Mutating a minibinder against the phosphohistidine phosphatase SixA

How does a helical binder grip a surface made largely of loops, where greasy side chains sit among charged groups and exposed backbone? That was the problem at this site on SixA, a phosphohistidine phosphatase from Endozoicomonadaceae. All structures and binding effects described here were predicted by computation, and nothing was measured.

Target sequence: MKLIIMRHGEASGSSASDFDRTLTATGRREVATTASKLVESIQIDRVIASPYLRARQTGQIVADEQGCSMTLLESLTPDGQPLTVIEQLPASGVVLLASHMPIVGQLSGLLCDGSTRGGPGFSTAHALILEMDFPAAGLASIVGWVTPH

Starting binder, 92 residues: MSAEERFKRLFTYVLIVAAGIYLLKKHGKSPSYEEFLRVDPEYAKKLFGGEEYYYDEEKYEEVKKKMSKEERKKLRKSIAREILAELEKLMQ

Computed backbone of the complex, before any changes:
């Protein structure tokens, strides 16, 4: 399977709550650029997003460009547990996760090296493509990055 | 015990759990106690004896200090292939 781990686009600094922070105009353009590049290189079967509005907005832009479904996963929140996310992943197909720092870094480290420590940093709207036989700690290989720049 | 042997022991449990979850999703059924028992008797006894399996990142980080990233990756892939192949064979 292939797994694409994506940090949400740039989000507003002010909101009634962190949960409801939305993408900025810059954030939407960043995500649209990454989504366009993804369409050129990979067919995504489904998008799974954090319930946080900025991650939902990011995931929806990607899903719309791909013509695929989006669902929500509560474990993709900023303080979510990466091992829980792994256990909830589909067993096959091409899946994109729209989520946050630090969990996108922790999950990448866990899948690639078997540890949540030492995973890569993610800038907004950056997507990391992983390949693995099945989701498990340390079984993933990095295919490459897709970035808005 | 060598770092490689400690890595094998620790990582085999992580991969057996993951392979079981994968096989459940792929085939709509998990491996039986008897199938797990033939792959790893100690793990099967813990799982079906009511002990939860936990990934021990602290112990794994210690092993990482003594093995290269490439050695660990090669060994993980080898162990995962062996576990998955054996469980699929036993489940048929």
């Amino acid at each position: 399977m292939k797994l694409i781990i994506m940090r949400h686009g740039e989000a507003s600094g002010s909101s009634a709550s962190d949960f409801d922070r939305t993408l900025t105009a810059t954030g939407r353009r960043e995500v649209a650029t990454t989504a366009s590049k993804l369409v050129e290189s990979i067919q995504i079967d489904r998008v799974i997003a954090s319930p946080y509005l900025r991650a939902r907005q990011t995931g929806q832009i990607v899903a719309d460009e791909q013509g695929c479904s989006m669902t929500l996963l509560e474990s993709l929140t900023p303080d979510g547990q990466p091992l829980t996310v792994i256990e909830q992943l589909p067993a096959s197909g091409v899946v994109l996760l729209a989520s946050h720092m630090p969990i996108v870094g922790q999950l990448s480290g866990l899948l690639c090296d078997g540890s949540t420590r030492g995973g890569p940093g993610f800038s907004t709207a950056h997507a990391l493509i992983l390949e693995m036989d099945f989701p498990a700690a340390g079984l993933a290989s990095i295919v490459g990055w897709v970035t808005p720049h | 015990m060598s770092a490689e042997e400690r890595f094998k022991r620790l990582f085999t449990y992580v991969l057996i759990v993951a392979a079981g979850i994968y096989l459940l999703k792929k085939h709509g059924k998990s491996p039986s106690y008897e199938e797990f028992l033939r792959v790893d008797p100690e793990y099967a006894k813990k799982l079906f004896g009511g002990e939860e399996y936990y990934y021990d990142e602290e112990k794994y980080e210690e092993v990482k200090k003594k093995m290269s990233k490439e050695e660990r990756k090669k060994l993980r892939k080898s162990i995962a292939r062996e576990i998955l192949a054996e469980l699929e064979k036993l489940m048929q």

In the starting model, binder helices 1 and 5 covered the target's nonpolar stretch from Phe134 to Leu139. Helix 4, part of helix 5 and binder Tyr55 met the target's polar loop from Asp113 to Arg117. Each mutant was made from the best design so far, called the working design, and compared with it.

Mutant 1. A18L enlarged a helix 1 alanine that rested against target Phe134 and Ala136. It ranked far lower, and the binder could not be placed reliably on the target. The space that suited a methyl group was probably too tight for leucine.

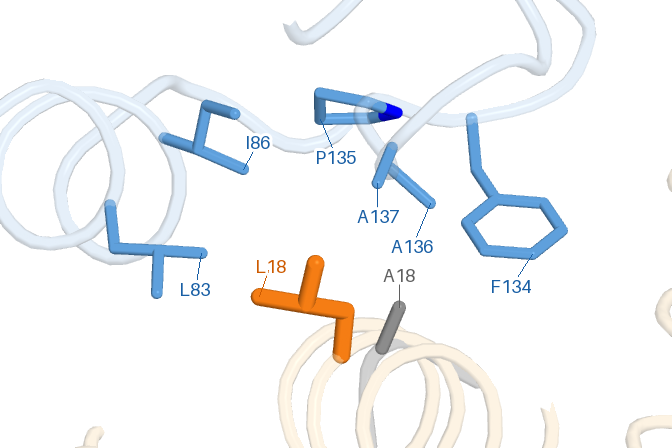
A18L near target Phe134, Ala136 and Ile86, with the old side chain gray, the new one orange and target residues blue. The close-ups each come from a single predicted structure, whose polar contacts are dashed; the text goes by what most predictions agree on, which may be fewer bonds.

Mutant 2. Y22R replaced a helix 1 tyrosine lying against target Ala91 and Phe134. The mutation was predicted to impair binding and yielded no dependable bound structure. A flexible, charged side chain was presumably a poor substitute on this nonpolar patch.

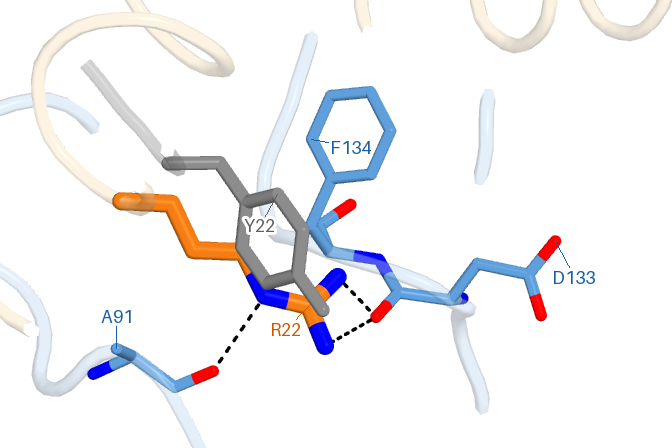
Y22R beside target Ala91, Asp133 and Phe134.

Mutant 3. S2T added a methyl group in the N-terminal loop, where serine had no lasting contact with SixA. This mutant ranked higher and became the working design. Threonine made no steady contact either, so the interface did not explain the gain.

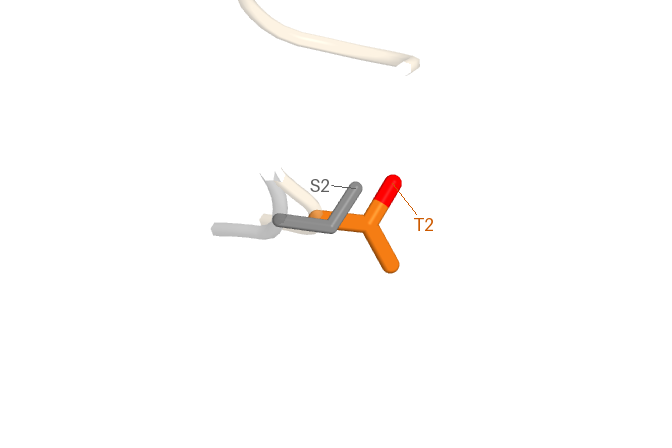
S2T, with no target residue close enough to draw.

Mutant 4. S30E put a negative charge on a loop position that did not consistently touch the target. Predicted binding fell sharply, and the docking became uncertain. The larger, charged side chain may have disturbed the loop, though no contact established this.

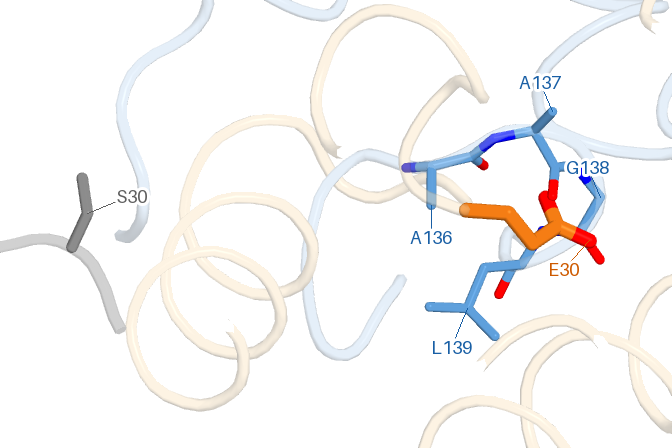
S30E laid onto the earlier design's pose, with target Ala136 through Leu139.

Mutant 5. R6K exchanged one positive residue for another in helix 1, outside the interface. The ranking was essentially unchanged, and Arg6 stayed. Lys6 did not engage the target, although binder Lys73 gained a hydrogen bond to the backbone of target Ala140.

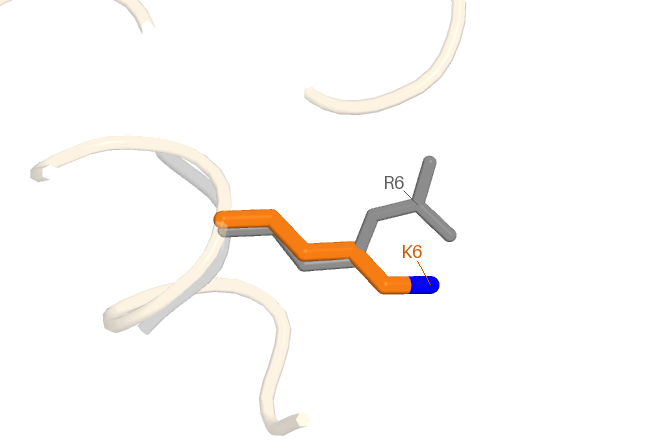
R6K, with no target residue in drawing range.

Mutant 6. Y33S removed an aromatic ring from helix 2 that had no steady target partner. It was predicted to diminish binding greatly. Serine had no partner either, so the ring may have mattered for the binder's own fold.

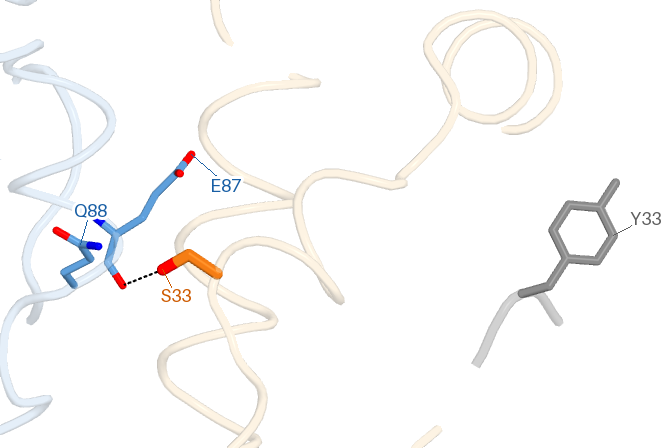
Y33S near target Glu87 and Gln88, with the old binder laid onto the new pose.

Mutant 7. K64G deleted a helix 4 side chain that formed a salt bridge with target Asp113. It was predicted to boost binding and joined S2T in the working design. Gly64 made no steady contact, but binder Tyr55 reached target Ala137, and binder Lys73 gained hydrogen bonds to the backbone of target Cys112 and Ala140. Meanwhile, binder Arg72 lost its own bridge to Asp113, and binder Tyr60 and Glu61 lost contacts with target Gly114 and Arg117, respectively. Glycine may have let the helices settle differently around the polar loop.

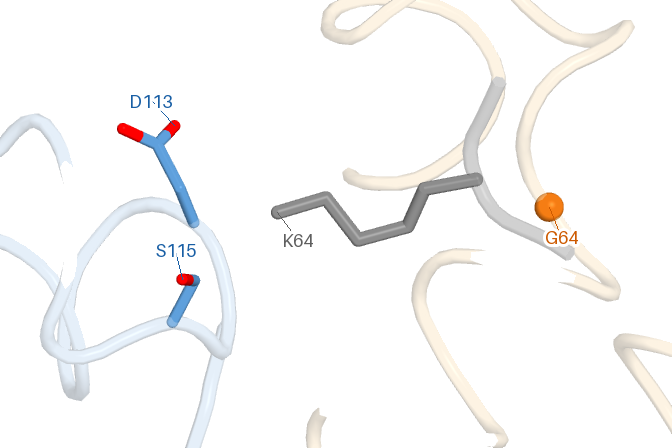
K64G beside target Asp113 and Ser115.

Mutant 8. F36K placed a charge in helix 2, where phenylalanine had not engaged SixA. The mutant ranked far lower. Lys36 also stayed off the target, but contacts shifted elsewhere: binder Arg38 met target Glu87, binder Tyr60 met target Asp113 and Gly114, and binder Lys77 left target Leu139. A disturbed binder core was one plausible cause.

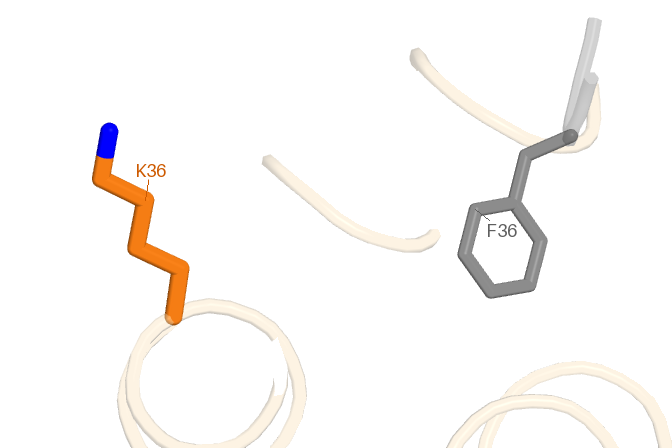
F36K, with the old binder laid onto the new pose and no target residue near enough to draw.

Mutant 9. V17L lengthened a helix 1 side chain that lacked a regular target contact. Predicted binding diminished. Leu17 only grazed target Glu87, a charged neighbor that probably offered little reward for extra hydrocarbon.

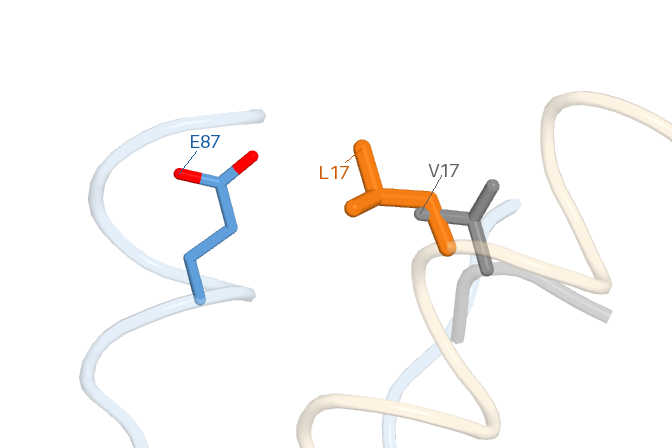
V17L beside target Glu87.

Mutant 10. S78E introduced glutamate at a helix 5 position with no target partner. It ranked about level, so Ser78 was retained. Glutamate found no partner either, consistent with a position facing solvent.

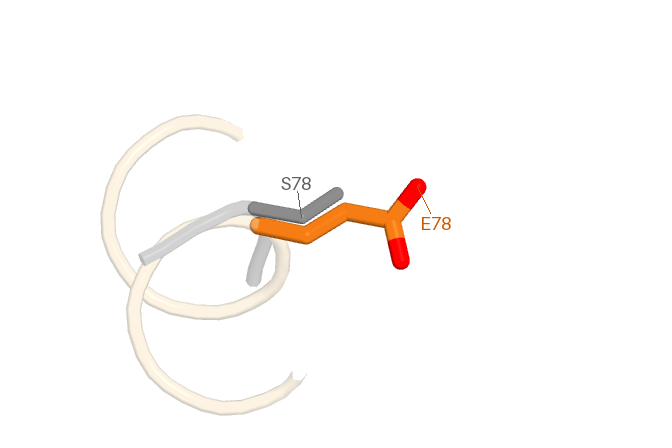
S78E, with no target residue close enough to show.

Mutant 11. R76N shortened a helix 5 arginine that, in the working design, lay against target Gly138. The mutation was predicted to impair binding severely. Asn76 hydrogen-bonded to the Gly138 backbone and binder Tyr60 regained target Gly114, but binder Lys77 lost target Leu139. The new bond apparently could not replace arginine's reach or charge.

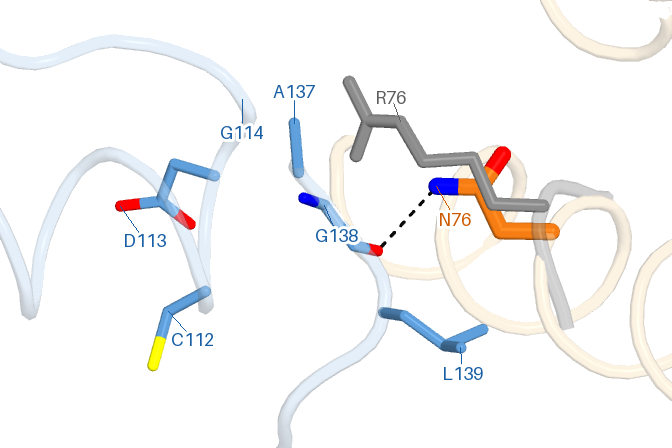
R76N among target Cys112, Asp113, Gly138 and Leu139.

Mutant 12. H27R changed a histidine late in helix 1 that made no persistent contact with SixA. It ranked far below the working design, with no trustworthy binding arrangement. The contacts left the cause unexplained.

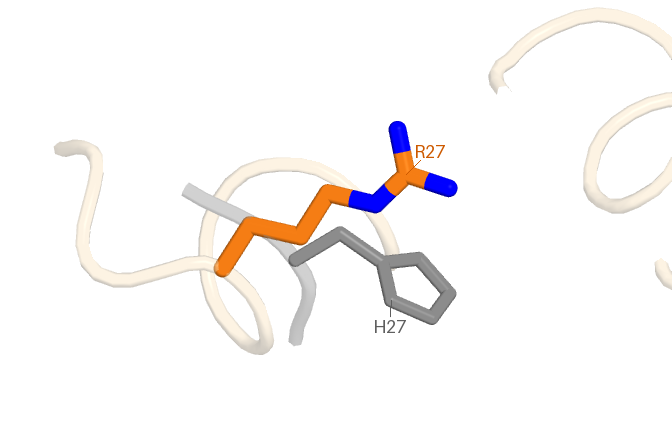
H27R, with no target residue within drawing distance.

Mutant 13. Y13P put proline into helix 1, replacing a tyrosine outside the interface. Predicted binding hardly moved, and the mutation was not kept. Pro13 likewise made no steady contact. Since proline usually strains a helix, this tolerance was weak evidence that the real fold would survive.

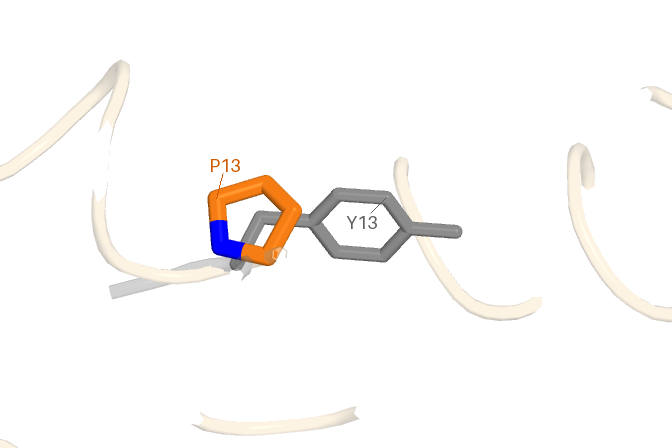
Y13P, with no target residue near enough to appear.

Mutant 14. V14L enlarged another helix 1 valine that had no stable target contact. The ranking dropped steeply. Leu14 remained off the target, while binder Tyr55 and Lys77 lost their packing against target Gly114 and Leu139, respectively. Binder Tyr60 touched Gly114, and binder Arg76 bonded to the backbone of target Cys112. Extra bulk inside the binder may have displaced its contact residues.

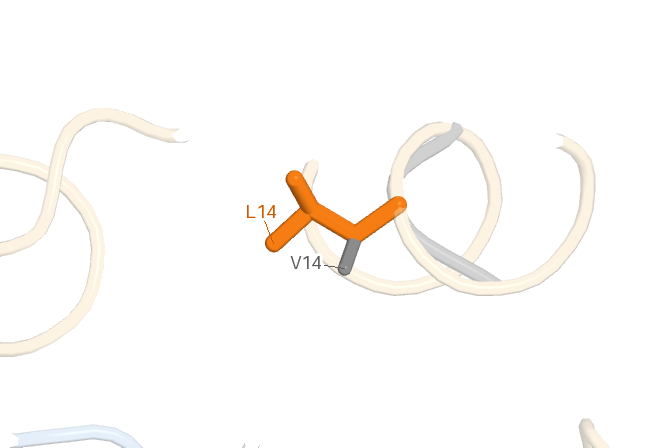
V14L, with no target residue close enough to include.

Mutant 15. Y22F removed only the hydroxyl from the helix 1 ring touching target Ala91 and Phe134. A large loss of binding was predicted. Phe22 kept both contacts and added target Pro135, while binder Ala18 lost target Ala136. Together with Y22R, this suggested that both ring and hydroxyl mattered, although no hydrogen bond to the target accounted for the hydroxyl's role.

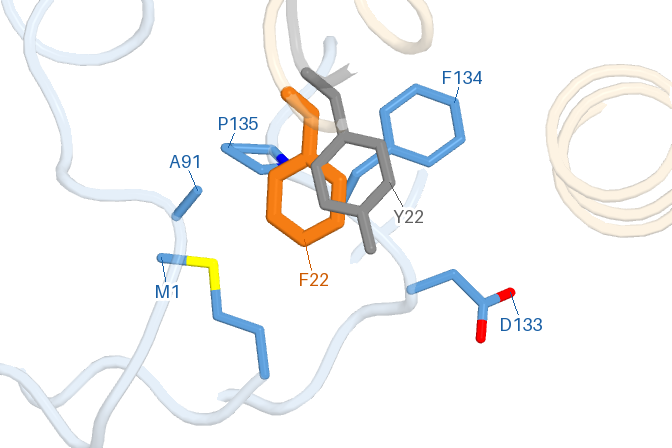
Y22F beside target Ala91, Asp133, Phe134 and Pro135.

Mutant 16. K25V replaced a helix 1 lysine that touched target Ala91 and hydrogen-bonded to the backbone of target Glu87 and Leu89. This one ranked far lower. Valine kept the Ala91 contact but could not make those bonds. Binder Leu15, Ala18 and Lys73 also lost contacts, though binder Tyr60 regained target Gly114. Lysine's amino group had probably anchored this end of the helix.

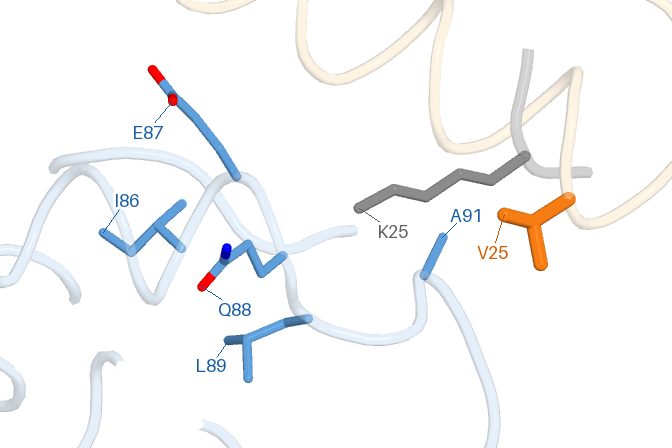
K25V beside target Glu87, Leu89 and Ala91.

The best design overall was S2T+K64G, which ranked far higher than the start and had a confidently predicted interface.

Final sequence: MTAEERFKRLFTYVLIVAAGIYLLKKHGKSPSYEEFLRVDPEYAKKLFGGEEYYYDEEKYEEVGKKMSKEERKKLRKSIAREILAELEKLMQ

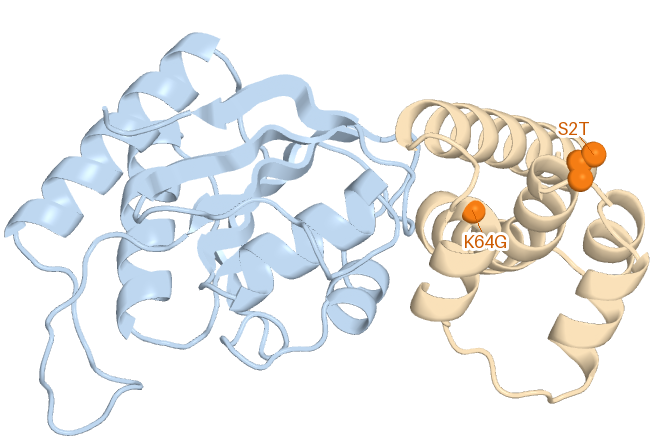
The final complex, with the target pale blue, the binder pale orange and the changes S2T+K64G marked by orange spheres.

For this target, the predictions favored a closely fitted nonpolar face, with binder Phe11, Leu15, Ala18, Ala19, Tyr22, Ala80 and Leu84 covering target Phe134, Ala136, Ala137 and Leu139. Among the residues tried, they preferred small alanine at binder position 18, tyrosine at 22, lysine at 25 to reach the target backbone, and long arginine at 76.

The modelled polar contacts, most of them untested by mutation, included hydrogen bonds from binder Tyr55, Glu57 and Lys73 to the target backbone. Binder Glu58, Lys69 and Arg81 formed salt bridges with target Arg117, Asp113 and Asp133, respectively. Not every bridge was worth keeping, since glycine outranked lysine at binder position 64. Elsewhere in the binder, the predictions argued against leucine at 14 or 17, trading the aromatics at 33 and 36 for polar residues, and introducing Arg27 or Glu30, even though the original residues made no steady contact with SixA.